# Tuning a minibinder against a Serpula peptidase domain

The target is the peptidase A2 domain-containing protein from Serpula lacrymans var. lacrymans.

Target sequence: MYLFQKEICLDIGVENLARGIVHPTSALLDSGANRIFIDQAWAEQIGLPLVKLDVSIPVYNVDGMLNTGGCITHKCSFVVKYQGHRERVTAEATQIGKINLILGWT

Starting binder: SYYLRLDFEEIKKGNVDAMYSRDDILMIIEAYKEFGHGSVLRRLLRIFLKLVKNYKKDKDLVKEIEEALQ

A model of the two together, with the target as the first chain:
Amino acid sequence: MYLFQKEICLDIGVENLARGIVHPTSALLDSGANRIFIDQAWAEQIGLPLVKLDVSIPVYNVDGMLNTGGCITHKCSFVVKYQGHRERVTAEATQIGKINLILGWT
Amino acid sequence: SYYLRLDFEEIKKGNVDAMYSRDDILMIIEAYKEFGHGSVLRRLLRIFLKLVKNYKKDKDLVKEIEEALQ
């Protein structure tokens, strides 16, 4: 397994399918993640519908204690646009902080 | 420094040699080999490597990129 020695990022477009509006954002590529994550507050801000997960995903802090924000309870589907390509993705909505989108391998 | 930005527009402007070291590109090649078929991440890395190949002057590195891409 290869781990990135630097944090890799790029600009990507997120399309709100209901509005047809493309929102530019910076995405972080994370080789240690096997999921796509979107910041929940940002997803709500741009009007993406959130769908409840069948099973919530617990979130833990670096110290091993359960995050006070609780579990990941929602997912979000949208289109990513980059370099003339469009792809529909499903991301887990969670509190990320200063980064709006994390692309893991799926 | 801590972040490696995949900047397609700067590569198209001819800045690839100044922006990306050989080690940076080797890291991207290895990441590309590790990701599964059809992933968004793999496709992004493939597009990036194709663009780098067209502008990098390091012929040995270009050959490594071509081999990785088939």

Every structure and outcome here is a computed prediction, untested by experiment.

## The binder's fourth helix and nearby loop

What happens on mutating the binder's glycine 36 to arginine, leucine 41 to alanine and leucine 51 to asparagine? Only Leu41, in the fourth helix, has lasting contacts, with target Leu29 and Gly104.

Prediction: The mutant is superior by the score and becomes the template for further mutations. In the loop, Arg36 lies against target Trp105, while Ala41 grazes the target and Asn51 stays clear. Binder Phe35 gains target Leu29 and Asp30, perhaps because alanine leaves room, though no mutation is tested alone.

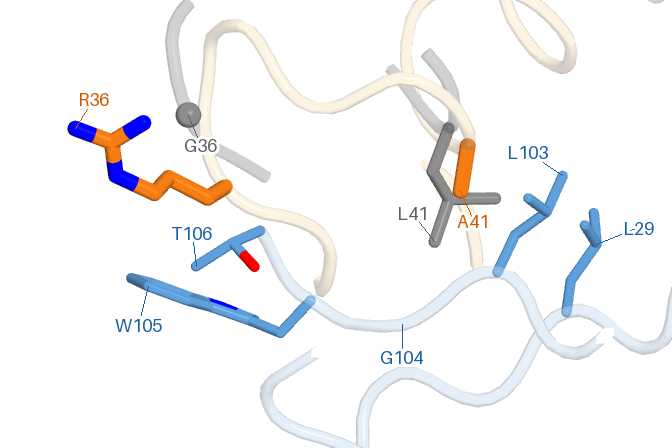
Leucine 41 to alanine and glycine 36 to arginine, with old side chains gray, new ones orange and target residues, including Leu29 and Trp105, blue. These views use one predicted model apiece and draw its polar contacts as dashes; the text follows the consensus of the predictions, so the two can differ.

## The binder's strand and its surroundings

How does the template respond to tyrosine 2 to serine, aspartate 7 to asparagine and aspartate 17 to glutamate? Tyr2 shares a backbone hydrogen bond with target Glu7; neither aspartate has a regular partner.

Prediction: Binding is expected to stay about the same, and the template stands. Ser2 keeps the bond, which needs no particular side chain.

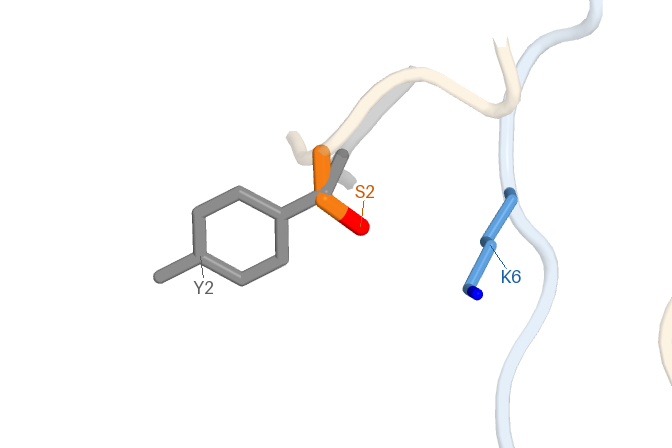
Tyrosine 2 to serine, beside target Lys6.

What follows from leucine 4 to proline and isoleucine 28 to glutamate? In the strand, Leu4 pairs its backbone with target Glu7 and Cys9, while helical Ile28 brushes target Ile8.

Prediction: The pair is predicted to impair binding. Glu28 meets target Ile8, but Pro4 disengages and binder Leu6 loses its bond to target Cys9. Proline has no amide hydrogen to donate, which probably disrupts the strand pairing.

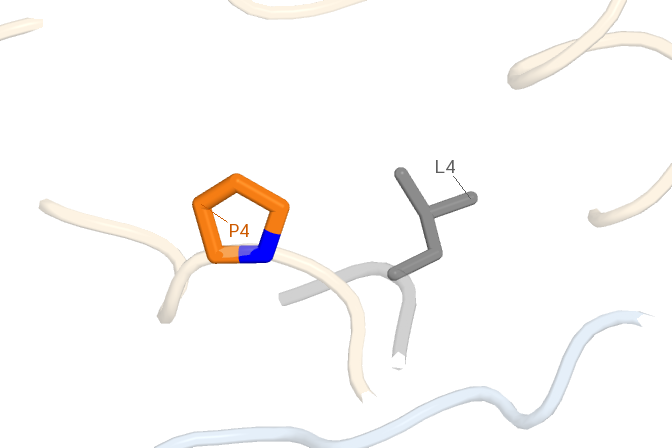
Leucine 4 to proline, with the old binder overlaid on the new pose and no target residue close enough to show.

What about aspartate 7 to asparagine with tyrosine 20 to leucine? Both sit in loops without persistent target contacts.

Prediction: By the score, this mutant roughly ties with the template, which is kept. Asn7 only skims target Asp11 and Leu20 finds no partner, so the interface seems little altered.

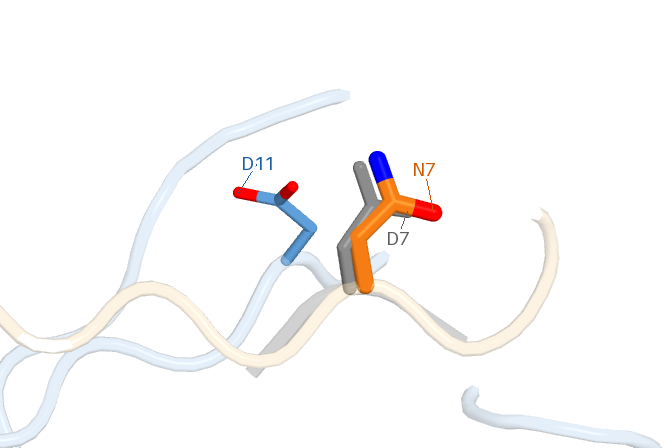
Aspartate 7 to asparagine, near target Asp11.

Where do tyrosine 2 to alanine and leucine 4 to histidine lead? Both original residues bond to the backbone of target Glu7, and Leu4 also to that of target Cys9.

Prediction: This is expected to be a much weaker binder. Ala2 loses its bond, though His4 keeps both. The strand's end may loosen, but the contacts hardly explain so large a drop.

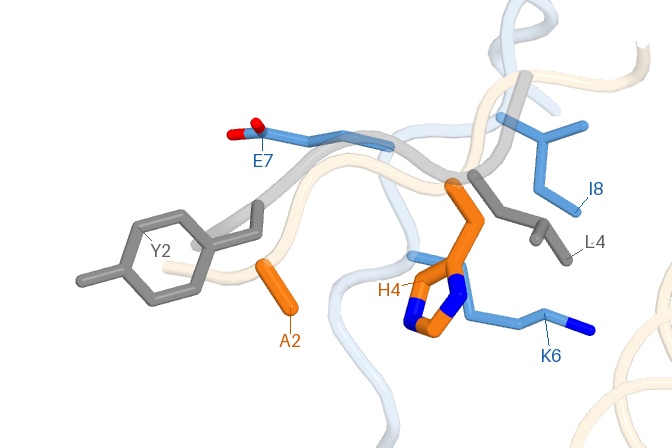
Leucine 4 to histidine and tyrosine 2 to alanine, along target Lys6, Glu7 and Ile8.

## Around the target's Leu29 and Trp105, and along the strand

What comes of tyrosine 3 to valine, aspartate 24 to leucine and alanine 41 to glutamine? Tyr3 rests on target Glu7 and Cys9, Asp24 forms a salt bridge with target Lys6, and Ala41 grazes target Leu29, Leu103 and Gly104.

Prediction: Together they are predicted to destabilize the complex greatly. Gln41 hydrogen bonds to the backbone of target Leu103 and Gly104, but Val3 retains only target Cys9, the salt bridge disappears, and binder Glu34 and Phe35 each lose a contact. Crowding at position 41 and the lost charge pair may both contribute.

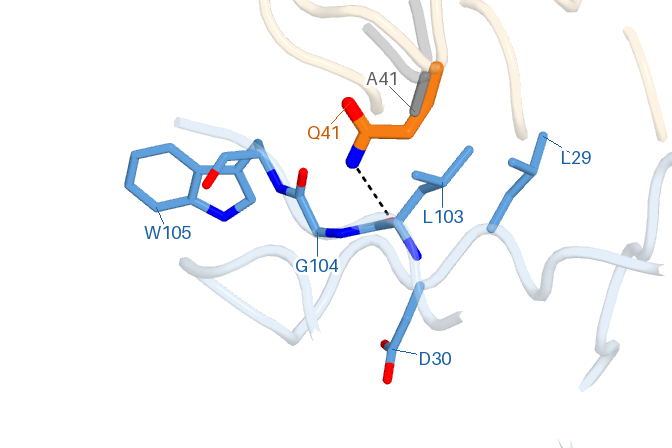
Alanine 41 to glutamine, among target Leu29, Leu103 and Gly104.

How do serine 39 to tyrosine and asparagine 51 to serine fare? Loop residue Ser39 touches target Trp105 and Thr106; Asn51 has no regular partner.

Prediction: The mutant is far inferior by the score. Tyr39 keeps both neighbours and Ser51 stays clear, but binder Arg36 loses target Trp105. The bulky ring may displace that arginine.

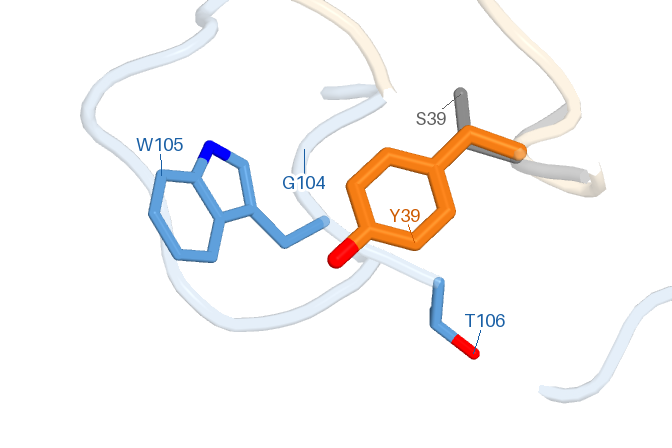
Serine 39 to tyrosine, beside target Trp105 and Thr106.

What if we mutate arginine 5 to leucine, leucine 6 to tyrosine and alanine 31 to leucine? Arg5 hydrogen bonds to target Ser26. Leu6 nestles against target Ile8 and Leu10 and pairs with target Cys9, while helical Ala31 brushes target Ile8.

Prediction: A much weaker binder is expected. No reliable bound arrangement emerges, so the new contacts are unknown. Larger side chains may overfill the space around target Ile8, and leucine cannot replace arginine's hydrogen bond.

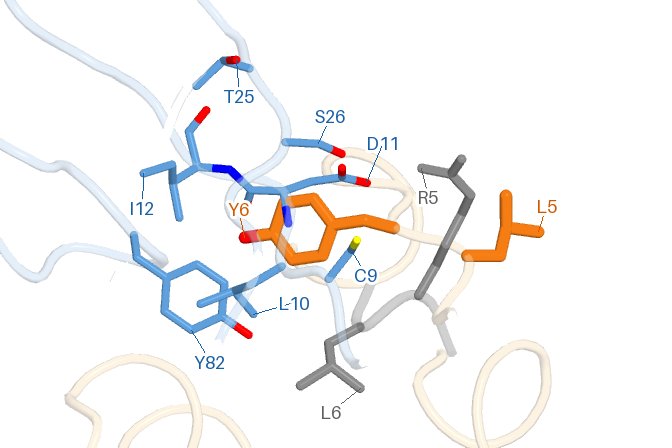
Leucine 6 to tyrosine and arginine 5 to leucine, overlaid on the template's pose near target Cys9, Leu10 and Ser26.

What is the effect of glutamate 30 to glutamine and leucine 45 to phenylalanine? Of these helical residues, only Leu45 engages the target, at Leu29.

Prediction: Little change in binding is predicted, so the template stays. Gln30 remains unengaged, while Phe45 reaches target Ile8 as well as Leu29. This spot apparently tolerates a larger hydrophobic group.

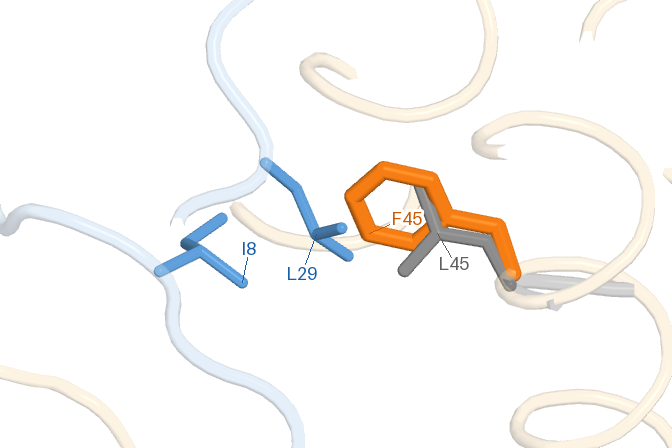
Leucine 45 to phenylalanine, with target Ile8 and Leu29.

How about arginine 5 to glutamate, phenylalanine 35 to histidine and phenylalanine 48 to tyrosine? Arg5 bonds to target Ser26, and Phe35 spreads across target Leu29, Asp30, Ser31, Gly104 and Trp105. Helical Phe48 lies outside the interface.

Prediction: These mutations are predicted to impair binding severely, leaving the binder's placement uncertain. Glu5 might repel nearby target Asp11, and histidine may be too polar to replace Phe35.

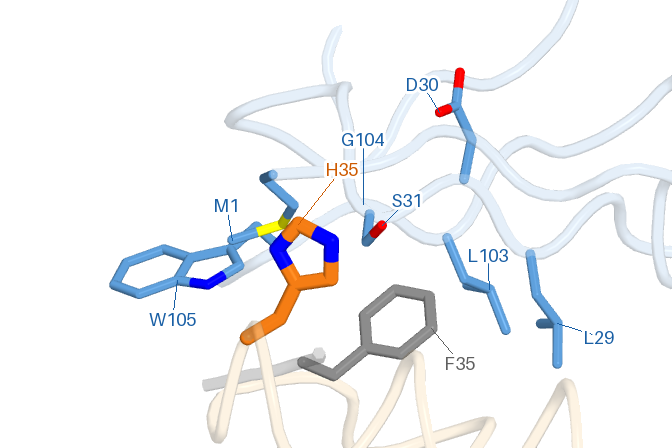
Phenylalanine 35 to histidine, overlaid on the template's pose near target Leu29, Ser31 and Trp105.

What do leucine 4 to isoleucine and alanine 41 to isoleucine bring? Leu4 pairs with target Glu7 and Cys9; Ala41 lightly touches target Leu29, Leu103 and Gly104.

Prediction: By the score, the result is far inferior. Ile4 keeps the pairing and adds target Lys6. Ile41 presses against alanine's former neighbours, and binder Phe35 loses target Leu29, suggesting that positions 35 and 41 compete for space.

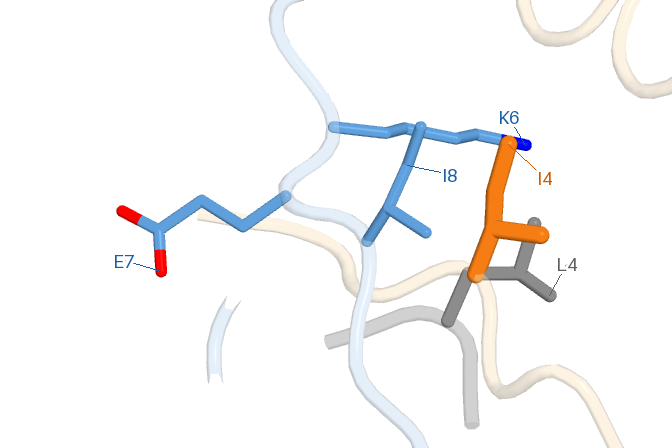
Leucine 4 to isoleucine, along target Lys6, Glu7 and Ile8.

What results from aspartate 7 to glutamate, arginine 36 to glutamate, alanine 41 to arginine and isoleucine 47 to arginine? Asp7 is unengaged, Arg36 lies on target Trp105, Ala41 skims the target's Leu29 patch, and Ile47 meets target Tyr82 and Gln83.

Prediction: The combination is predicted to destabilize the complex. Arg41 bonds to the backbone of target Asp30 and Arg47 to target His85, but Glu36 scarcely reaches the tryptophan, and binder Glu34 and Phe35 lose contacts. The new bonds seem not to repay the disturbance around the loop.

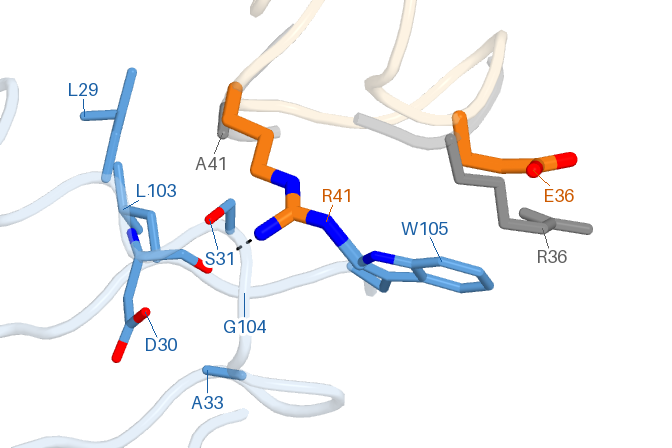
Alanine 41 to arginine and arginine 36 to glutamate, near target Leu29, Asp30 and Trp105.

## Across the binder's helices and loops

What happens with serine 1 to threonine, phenylalanine 8 to asparagine, phenylalanine 35 to histidine and leucine 45 to lysine? Ser1 brushes target Gln5 and Glu7, Phe8 touches target Gln83, Phe35 covers the target's Leu29 and Trp105 patch, and Leu45 meets that same leucine.

Prediction: Expect a much weaker binder. Thr1, Asn8 and His35 make only glancing contacts, although Lys45 still reaches target Leu29. Replacing hydrophobic side chains with polar ones probably sacrifices packing.

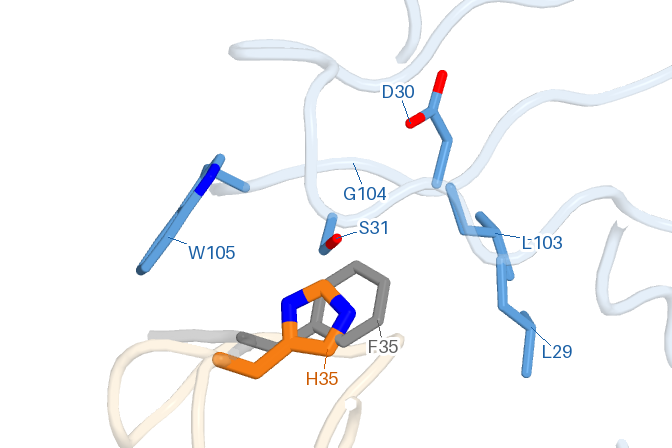
Phenylalanine 35 to histidine, with target Leu29, Asp30 and Trp105.

How does the binder take phenylalanine 8 to arginine, methionine 27 to glutamate, arginine 36 to tryptophan and valine 40 to lysine? Their respective target partners are Gln83; Lys6 and Ile8; Trp105; and Glu87 and Leu103.

Prediction: A large destabilization is predicted, with no dependable model of the complex. Burying charges at positions 27 and 40 is one possible cause.

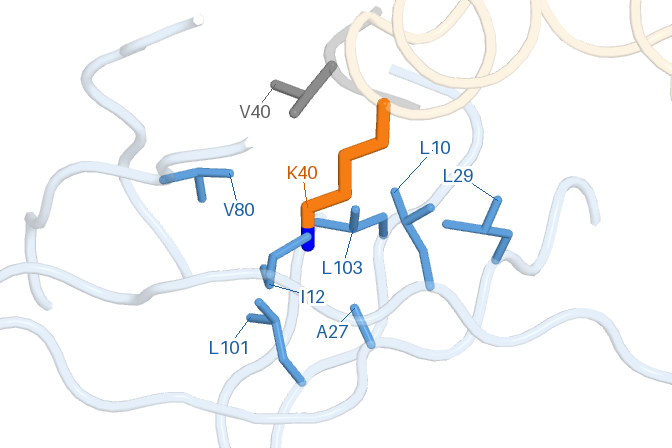
Valine 40 to lysine, overlaid on the template's pose near target Leu10, Leu29 and Leu103.

What of leucine 6 to tryptophan, glutamate 34 to glycine and valine 40 to tryptophan? Leu6 lies along target Ile8, Cys9 and Leu10, Glu34 hydrogen bonds to target Ser31, and Val40 meets target Glu87 and Leu103.

Prediction: Binding is predicted to be greatly impaired, and the binder cannot be placed reliably. The tryptophans may be too large, while glycine removes a bonding side chain and could loosen its helix.

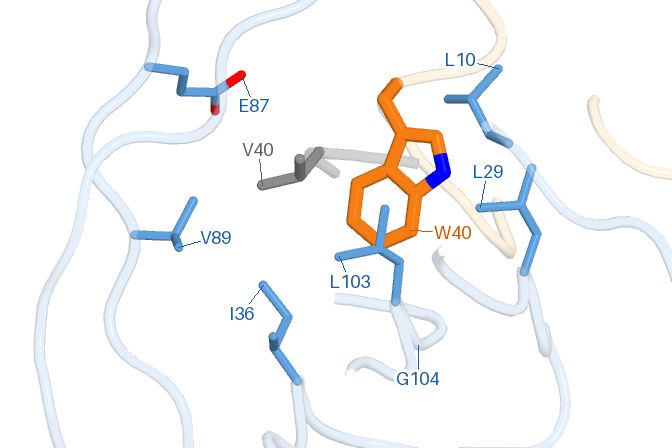
Valine 40 to tryptophan, overlaid on the template's pose near target Glu87, Val89 and Leu103.

Where do tyrosine 2 to serine, aspartate 7 to asparagine, phenylalanine 8 to isoleucine and leucine 61 to isoleucine leave the binder? Tyr2 pairs with target Glu7, and Phe8, in the first helix, touches target Gln83. The others lack lasting contacts.

Prediction: This mutant is expected to be a stronger binder and becomes the template. Ser2 keeps its bond, while Asn7 and Ile61 stay clear. Binder Ile8 meets target Tyr82 and Gln83, and binder Glu9 gains a hydrogen bond to that glutamine. The first two mutations appeared earlier without benefit, so a better fit at position 8 is plausible, though Ile61 could contribute.

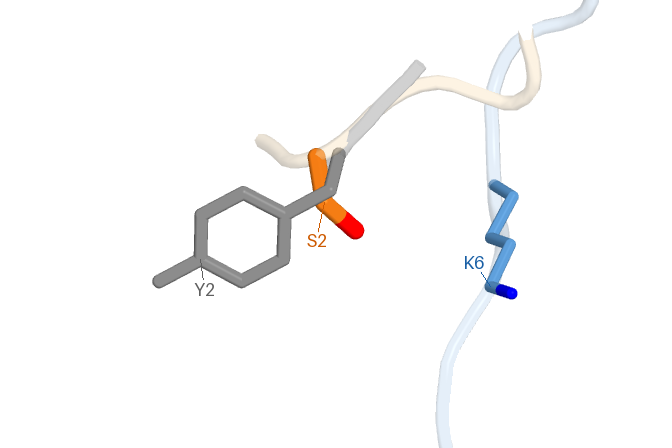
Tyrosine 2 to serine, next to target Lys6.

What follows from aspartate 17 to glutamate, in the second helix, and valine 52 to isoleucine, in a loop? Neither residue regularly touches the target.

Prediction: Superior by the score, this mutant becomes the template. Neither new residue engages the target, and binder Val40 loses target Ile36, so the contacts do not explain the gain.

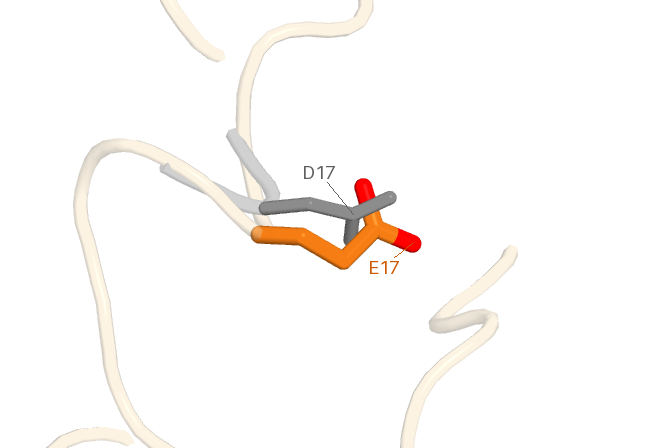
Aspartate 17 to glutamate, with no target residue close enough to show.

## The whole interface

That template is the best design overall, far superior to the start by the score. It carries forward Ser2, Asn7, Ile8, Glu17, Arg36, Ala41, Asn51, Ile52 and Ile61.

Final binder: SSYLRLNIEEIKKGNVEAMYSRDDILMIIEAYKEFRHGSVARRLLRIFLKNIKNYKKDKDIVKEIEEALQ

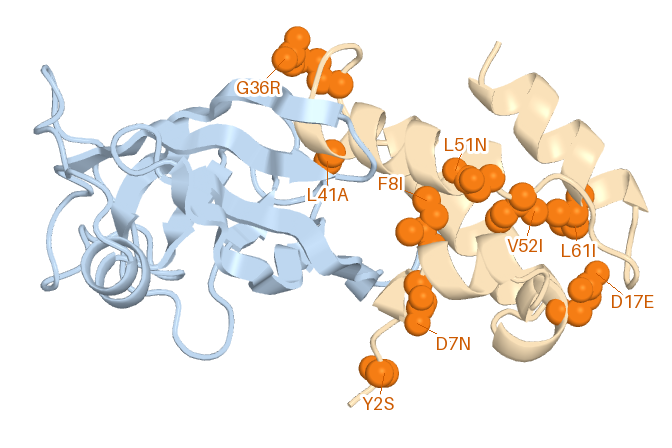
The final complex, with the target pale blue, the binder pale orange and side chains that differ from the start as orange spheres.

Because the mutations come in groups, lessons about single positions are inferences. The predictions favor an intact binder strand at positions 4 to 6, paired with target Glu7 and Cys9, with leucines flanking an Arg5 that reaches target Asp11 and Ser26. They also favor aromatic Phe35 over target Leu29, Arg36 against target Trp105, and Glu34 bonded to target Ser31.

Around target Tyr82 and Gln83, the favored binder offers aliphatic Ile8, Leu44 and Ile47, with hydrogen bonds from Glu9 and Lys12. Compact Val40 and positively charged Arg43 meet target Glu87, and position 45 accepts leucine or phenylalanine.

Finally, the predictions favor keeping binder positions 39 and 41 small, and avoiding proline in the strand, large rings at 6 and 40, and polar replacements for the hydrophobic contacts. A larger side chain may gain contacts of its own while costing its neighbours theirs.